# Reading a nanobody interface with a polyketide cyclase

The target is a polyketide cyclase from Bacillota.

Target sequence: MFEYSNKISSEVSVEKVWLNYKDVDNWAKWDSSIEHIELSGTFKKGTTGILKNFGMAPLEFVLTEVLEKESFSNKSELGPFSVVFTHTIVVEKNMVTIEHGVNVDGPDKNKVQEIGNLIASSIPDAMNKLLEISK

Starting nanobody, numbered sequentially like the target: QVQLQESGGGLVQPGGSLRLSCAASGSIRPIVYAGWYRQTPGNQRELVATILRKGTALYADSLKGRFTISRENAENTVYLQMNSLKPEDTAIYYCKYVIQKDEDGSDSYWGQGTQVTVSS

The two are predicted to dock like this:
Amino acid sequence: MFEYSNKISSEVSVEKVWLNYKDVDNWAKWDSSIEHIELSGTFKKGTTGILKNFGMAPLEFVLTEVLEKESFSNKSELGPFSVVFTHTIVVEKNMVTIEHGVNVDGPDKNKVQEIGNLIASSIPDAMNKLLEISK
Amino acid sequence: QVQLQESGGGLVQPGGSLRLSCAASGSIRPIVYAGWYRQTPGNQRELVATILRKGTALYADSLKGRFTISRENAENTVYLQMNSLKPEDTAIYYCKYVIQKDEDGSDSYWGQGTQVTVSS
């Protein structure tokens, strides 16, 4: 299993951060790895969507957890591998901390590490851009 | 309760064209998205093309614009036009529909598959 997470704190509105999370069809505005993404319904557990990253085939995902202004997770299957993304928001005083994580599991430990490292490499930049547009 | 019927597969020479269709029958709610997958022996099923609720079409990059997915809005039928076919396009092609269950959820359905063989 590959596991990675990154945390960033900023003086932003939790409401704006959450609105940007809910606005799935516009995630390409802060995640430059995304060519196209579309959620098939409301931002709730069980809703599915399609993600297309540049240079990759389109991929289905499902929202596996959604807690208003606290967290959400989504899962995709990449062949025999599972990819789970996690997102959490914590507010302390006037600071908002977000944490984005990824878990990759499947057969072949080397392949799991390769997939995980590739995905994780784009997470910090996407988080910074998310906070920038949430000011 | 929804059943998918694929048609349009078969044997074609390199450079030829085929048009696959996938018709849904039964009581069907609006399609959320639909797509075509293909699978060769010993390999994972791969997404070839998908068409989203508002009509946006997405493709695997390796197809280089040779394939076009489309949908008839008045009916529950999705098409895959395949042009300039190559031997490496030989596979079983499966359609998949994702159909709205209620405001928040959806159900997915698969066709049985149709064989496409590109050979001289």

All structures here are computer models of the target with its binder, and every binding outcome is a prediction drawn from them.

## CDR2 and the target's His36, Ile50 and Pro58

The first mutant combines R53M and Y59Q in the nanobody's CDR2. Arg53 only grazes the target's Glu38 and Ser40, and Tyr59 is similarly marginal at Lys52 and Pro58. The pair is predicted to be neutral, so the starting design remains the baseline. Met53 and Gln59 stay on the fringe, and a new salt bridge from the binder's Lys54 to the target's Asp25 brings no net gain.

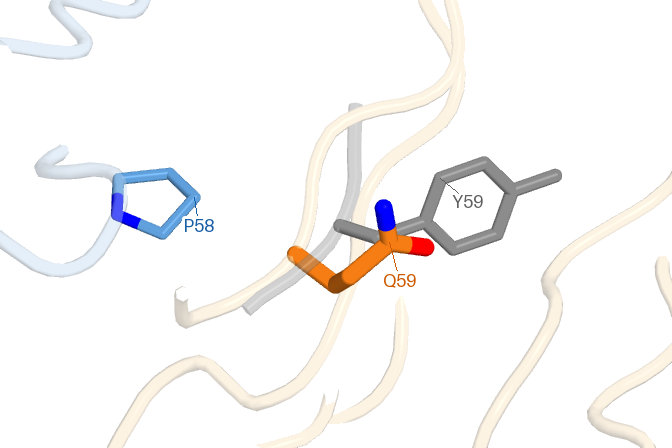
Y59Q near the target's Pro58, with the old side chain in gray, the new one in orange and target residues in blue. Each close-up shows one of several predicted models, with close polar atoms joined by dashes; the text counts only contacts that most of the models share.

T56R lengthens a CDR2 side chain that rests against the target's His36. This mutant is predicted to bind better and becomes the baseline. Arg56 keeps the contact and adds a hydrogen bond to the histidine. Its longer reach probably helps, and a positive charge may suit a surface that also carries Glu38.

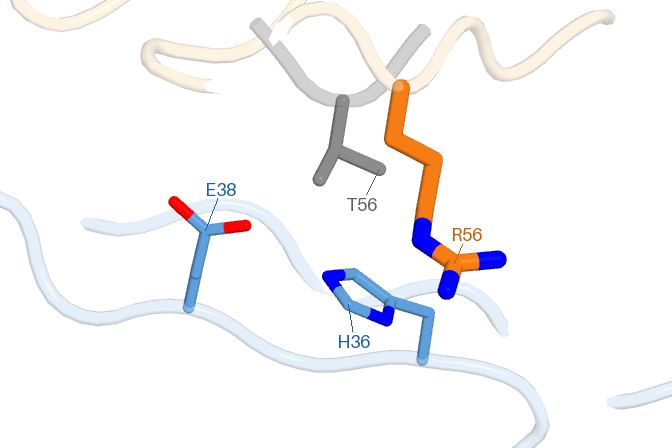
T56R with the target's His36 and Glu38.

Next come T50P and L52F together. The binder's Thr50 just brushes the target's Ile50 and Pro58, while Leu52 lies against Glu38 and Ile50. The model predicts a more stable complex, and both mutations are kept. Pro50 now sits snugly on Ile50 and Pro58, and the ring of Phe52 extends its coverage to His36. Elsewhere, the binder's Ala60 meets the target's Ala57, while its Asp61 loses a salt bridge to Lys52. Fuller nonpolar packing plausibly outweighs that loss, though neither mutation can be credited separately.

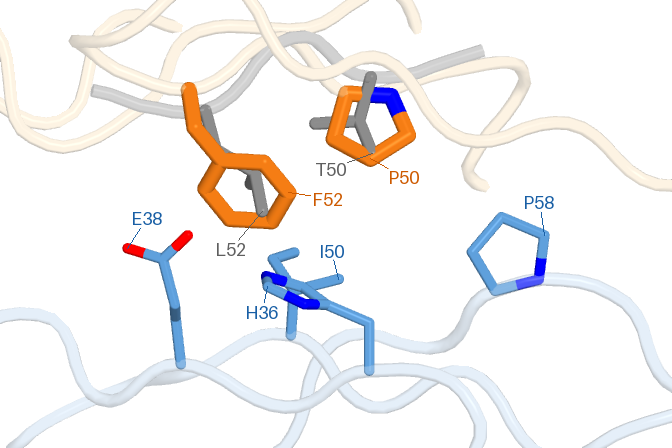
T50P and L52F with the target's His36, Glu38, Ile50 and Pro58.

## The CDR3 loop and the CDR2 flank

D104G removes an acidic side chain from CDR3. Asp104 forms a salt bridge with the target's Lys44 in the starting model, but in the current baseline it only skims that lysine. The mutation is predicted to be neutral and is not adopted. Gly104 makes glancing contact with Thr42 and Lys44, suggesting that the aspartate contributes little by this point.

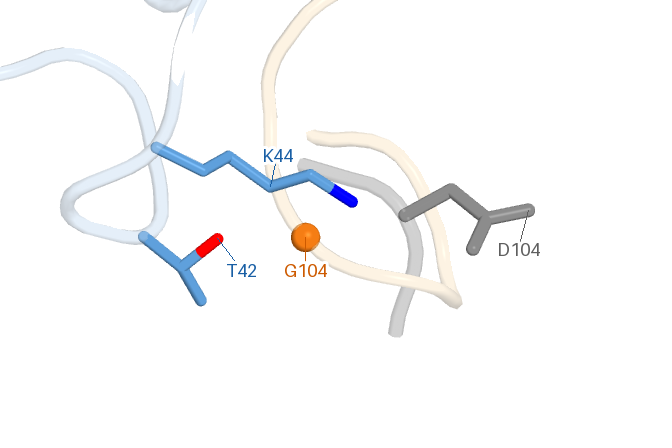
D104G beside the target's Thr42 and Lys44.

Y59L swaps an aromatic ring for an aliphatic side chain where the binder lightly touches the target's Lys52 and Pro58. The mutant is predicted to bind worse, and Tyr59 stays. Leucine makes the same faint contacts, so these do not explain the drop. Since glutamine was tolerated in the earlier double mutant, loss of the ring alone is an unlikely cause.

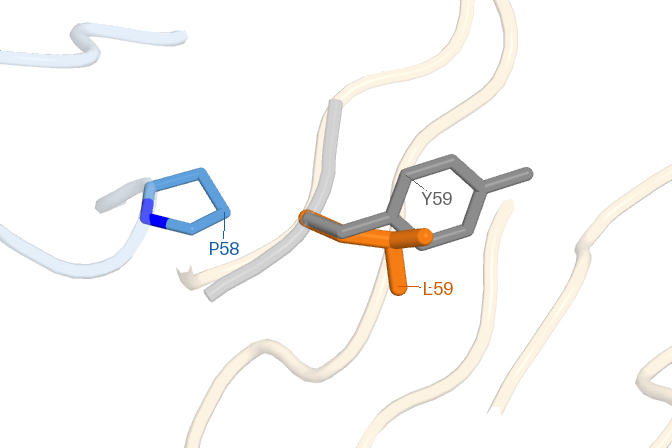
Y59L near the target's Pro58.

## CDR1 at the target's Ser40

V32A trims a CDR1 residue that leans on the target's Ser40. The change is predicted to be beneficial and joins the baseline. Ala32 still reaches Ser40, and hydrogen bonds appear in CDR3: a backbone bond between the binder's Glu103 and the target's Lys44, and another from the binder's Ser106 to Thr48. The smaller side chain may let the neighboring loop settle closer to the target.

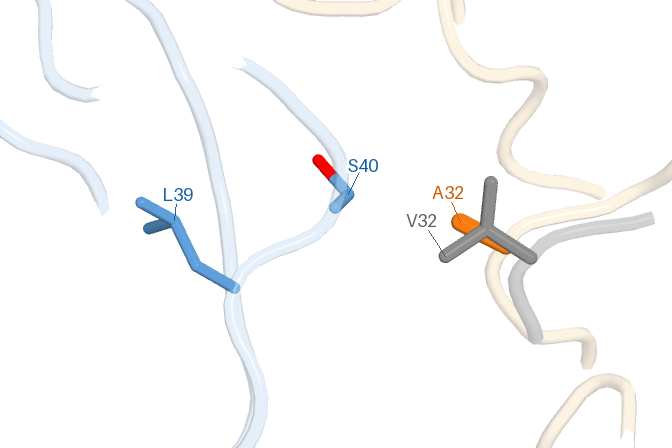
V32A with the target's Leu39 and Ser40.

## CDR2 between His36 and Pro58

L58I moves the branch point of a CDR2 side chain that spans the target's His36 and Pro58. This mutant ranks far lower, so Leu58 is retained. Ile58 keeps both contacts and adds the target's Lys52, but its surroundings shift. The binder's Pro50 loses Pro58, Phe52 loses His36, and Ser106 loses its hydrogen bond to Thr48. The binder's Asp61 regains its salt bridge to Lys52, but also approaches the target's like-charged Glu35. Branching next to the backbone probably disturbs the fit of the whole patch, even though the two side chains are isomers.

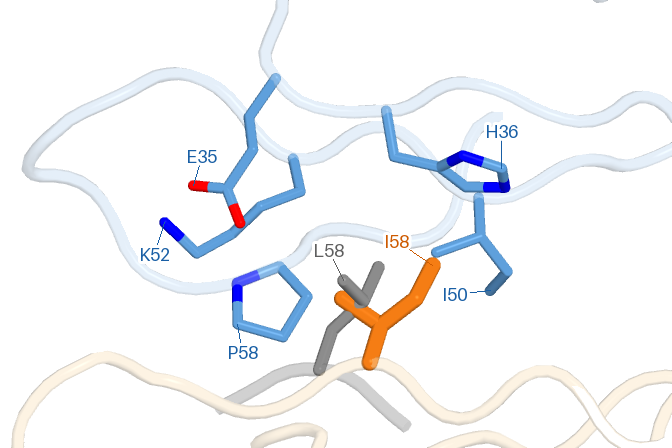
L58I among the target's Glu35, His36, Ile50, Lys52 and Pro58.

## The tip of CDR3

D104G is tried again, now in the baseline carrying Ala32, where Asp104 has no lasting contact with the target. Predicted binding is essentially unchanged, and the baseline stands. Gly104 passes close to the target's Thr42, Lys44 and Thr47 without engaging any of them firmly.

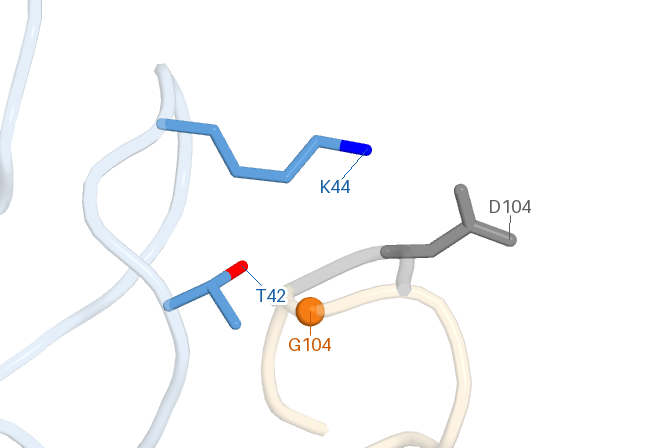
D104G in the Ala32 background, with the target's Thr42 and Lys44.

D104R reverses the charge of the same unengaged aspartate. It too is predicted to be neutral and is left out. Arg104 only grazes the target's Lys45. With acidic, basic and absent side chains all faring alike, charge at this position seems to matter little.

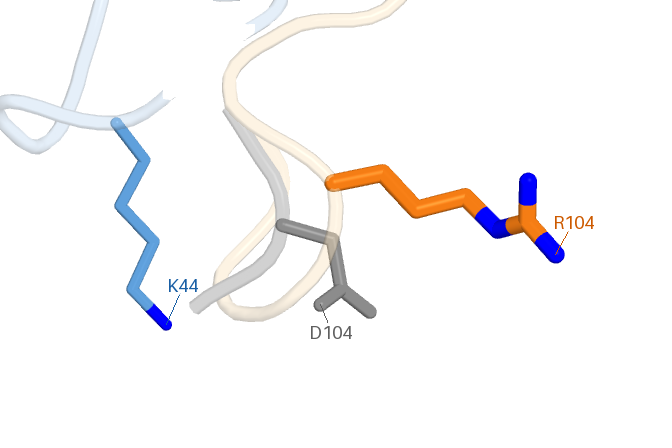
D104R near the target's Lys44.

One residue earlier, E103T replaces the glutamate that shares a backbone hydrogen bond with the target's Lys44. The mutant ranks about level with the baseline, which keeps Glu103. Thr103 has no persistent contact, and the binder's Ser106 loses its bond to Thr48, while Asp104 comes to rest on Lys44. The loop appears able to trade one set of contacts for another at little cost.

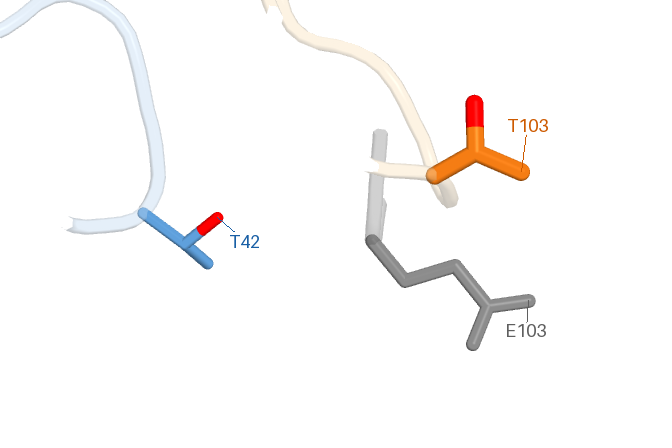
E103T near the target's Thr42.

## CDR2 over His36 and Glu38

F52Y and R56Y put two tyrosines into CDR2. In the baseline, Phe52 covers the target's His36, Glu38 and Ile50, and Arg56 lies against His36. The pair is predicted to be strongly deleterious and is dropped. Both tyrosines preserve those contacts, and Tyr52 even adds a hydrogen bond to the backbone of Ile50, although the binder's Ser106 loses its bond to Thr48. Burying a hydroxyl or giving up the positive charge could be costly, but the contacts do not settle which mutation is responsible.

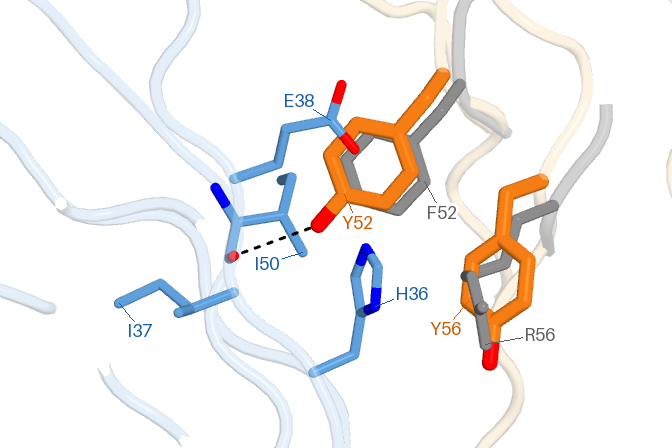
F52Y and R56Y with the target's His36, Ile37, Glu38 and Ile50.

## CDR3 against Ser40 and Thr48

S106L places a larger, nonpolar side chain where the binder's serine hydrogen-bonds to the target's Ser40 and Thr48. The mutant is predicted to bind much worse, so Ser106 stays. Leu106 presses against Ser40, Thr47 and Thr48 but makes neither hydrogen bond, and the binder's Tyr33 loses contact with Gly49. This hydroxyl-rich patch probably favors a small polar partner, and the extra bulk may also displace CDR1.

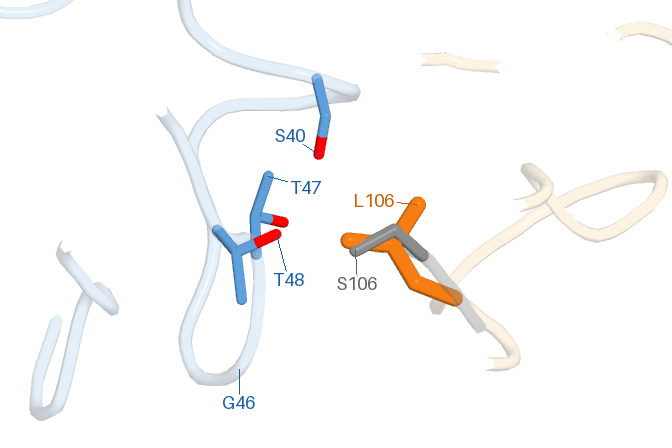
S106L with the target's Ser40, Gly46, Thr47 and Thr48.

## Across CDR2 and CDR3

L58I returns alongside G105L. Leu58 bridges the target's His36 and Pro58, while Gly105 in CDR3 skims Gly41, Thr42 and Thr47. Together the mutations are predicted to destabilize the complex substantially, and neither is kept. Leu105 finds no steady partner. Ile58 adds contacts with Ile50 and Lys52, and the binder's Arg56 gains a salt bridge to Glu38, but Pro50 again loses Pro58, Phe52 again loses His36, and Tyr33 leaves Gly49. The CDR2 losses echo those of L58I alone, which could account for the result without any help from G105L.

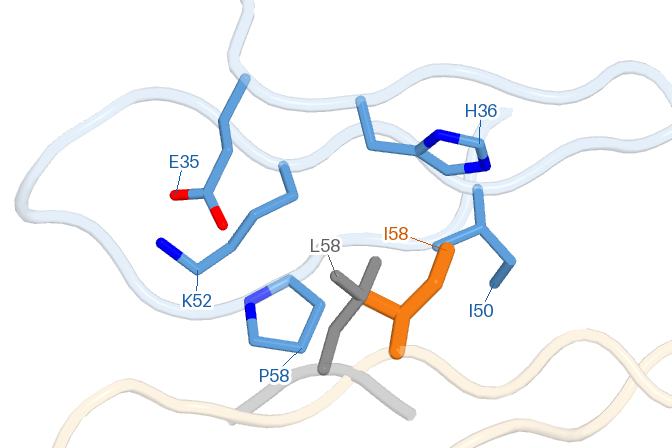
L58I, from the double mutant, with the target's Glu35, His36, Ile50, Lys52 and Pro58.

F52E and R56K change the two CDR2 residues that meet at the target's His36, with Phe52 also covering Glu38 and Ile50. This mutant ranks far below the baseline and is discarded. Lys56 still touches His36, and Glu52 hydrogen-bonds to it, but the glutamate gives up Ile50 and sits close to the negative charge of Glu38. Repulsion and lost hydrophobic packing are the likely causes, although the lysine's share is unknown.

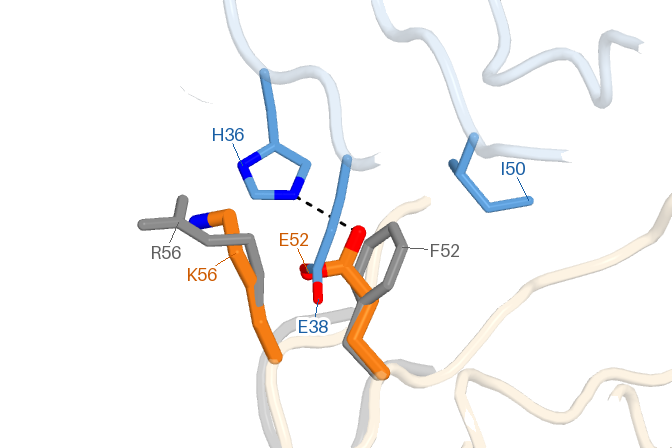
F52E and R56K with the target's His36, Glu38 and Ile50.

## CDR3 along the Ser40 to Lys44 loop

Q100F introduces an aromatic ring where the binder's glutamine rests on the target's Gly41. The prediction is neutral, and Gln100 remains. Phe100 reaches Ser40 as well as Gly41, but these small residues presumably offer a ring little nonpolar surface to bury.

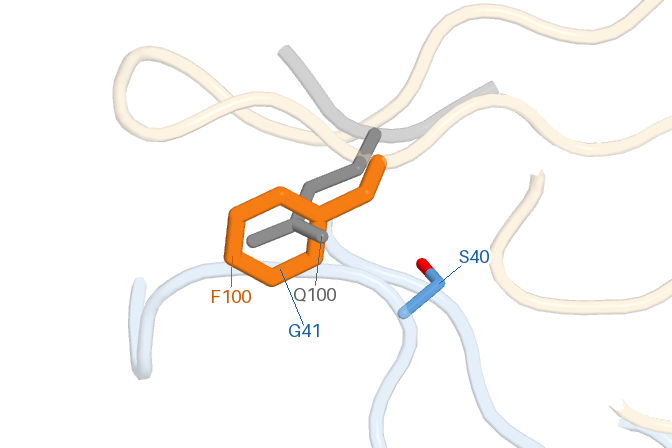
Q100F with the target's Ser40 and Gly41.

K101S is paired with D104G, changing two charged CDR3 residues that have no stable contact with the target. The mutant is predicted to bind better and becomes the baseline. Ser101 makes no lasting contact either, but Gly104 now hydrogen-bonds through its backbone to the target's Thr42, including a backbone-to-backbone bond, and Ser106 nestles against Thr48. Because D104G alone was neutral in this same baseline, K101S appears to matter, either by itself or together with the glycine. It may help the loop take a shape that brings its backbone to the target.

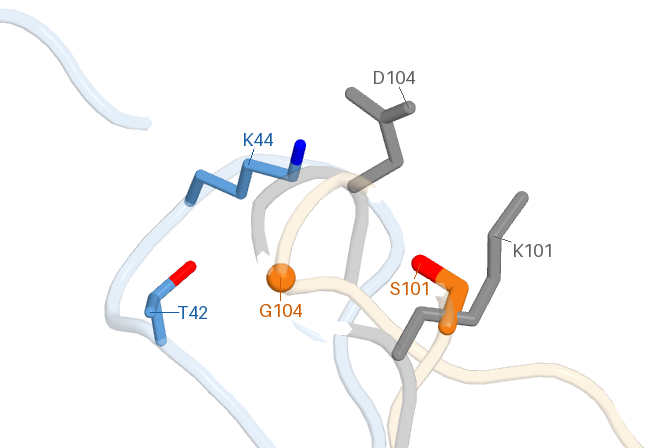
K101S and D104G with the target's Thr42 and Lys44.

## The whole interface

The best design carries V32A, T50P, L52F, T56R, K101S and D104G. It is predicted to bind far better than the starting nanobody, and its interface is modeled with confidence.

Final sequence: QVQLQESGGGLVQPGGSLRLSCAASGSIRPIAYAGWYRQTPGNQRELVAPIFRKGRALYADSLKGRFTISRENAENTVYLQMNSLKPEDTAIYYCKYVIQSDEGGSDSYWGQGTQVTVSS

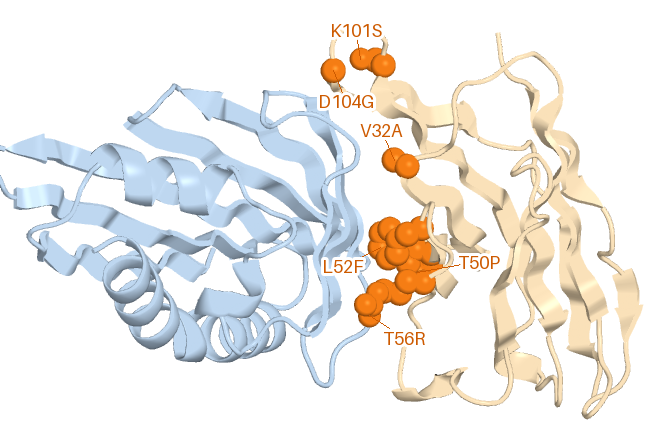
The final complex, with the target in pale blue, the binder in pale orange and side chains that differ from the start as orange spheres.

## What this target wants from a binder

The predictions favor closely fitted CDR2 packing over the target's His36, Ile50 and Pro58. In the binder, that means Pro50 with Phe52, leucine at 58 and a long, basic arginine at 56. Isoleucine at 58 and leucine at 59 are disfavored, as are the Tyr52/Tyr56 and Glu52/Lys56 pairs. Acidic groups beside the target's Glu38 look best avoided.

Around the target's Ser40, Thr42 and Thr48, the models prefer small residues and hydrogen bonds: alanine at binder position 32, serine at 106, and serine at 101 combined with glycine at 104. Leucine at 106 carries a large predicted penalty, while a ring at 100 or a charge reversal at 104 gains nothing.

The target's Glu60 anchors a polar cluster in both the starting and final models, with hydrogen bonds from the binder's Tyr33 and Tyr37 and a salt bridge from Lys96. Tyr33 also bonds to Thr48, and the framework's Leu47 lies against Pro58. These binder positions were never mutated, so the case for keeping them rests on their modeled contacts alone.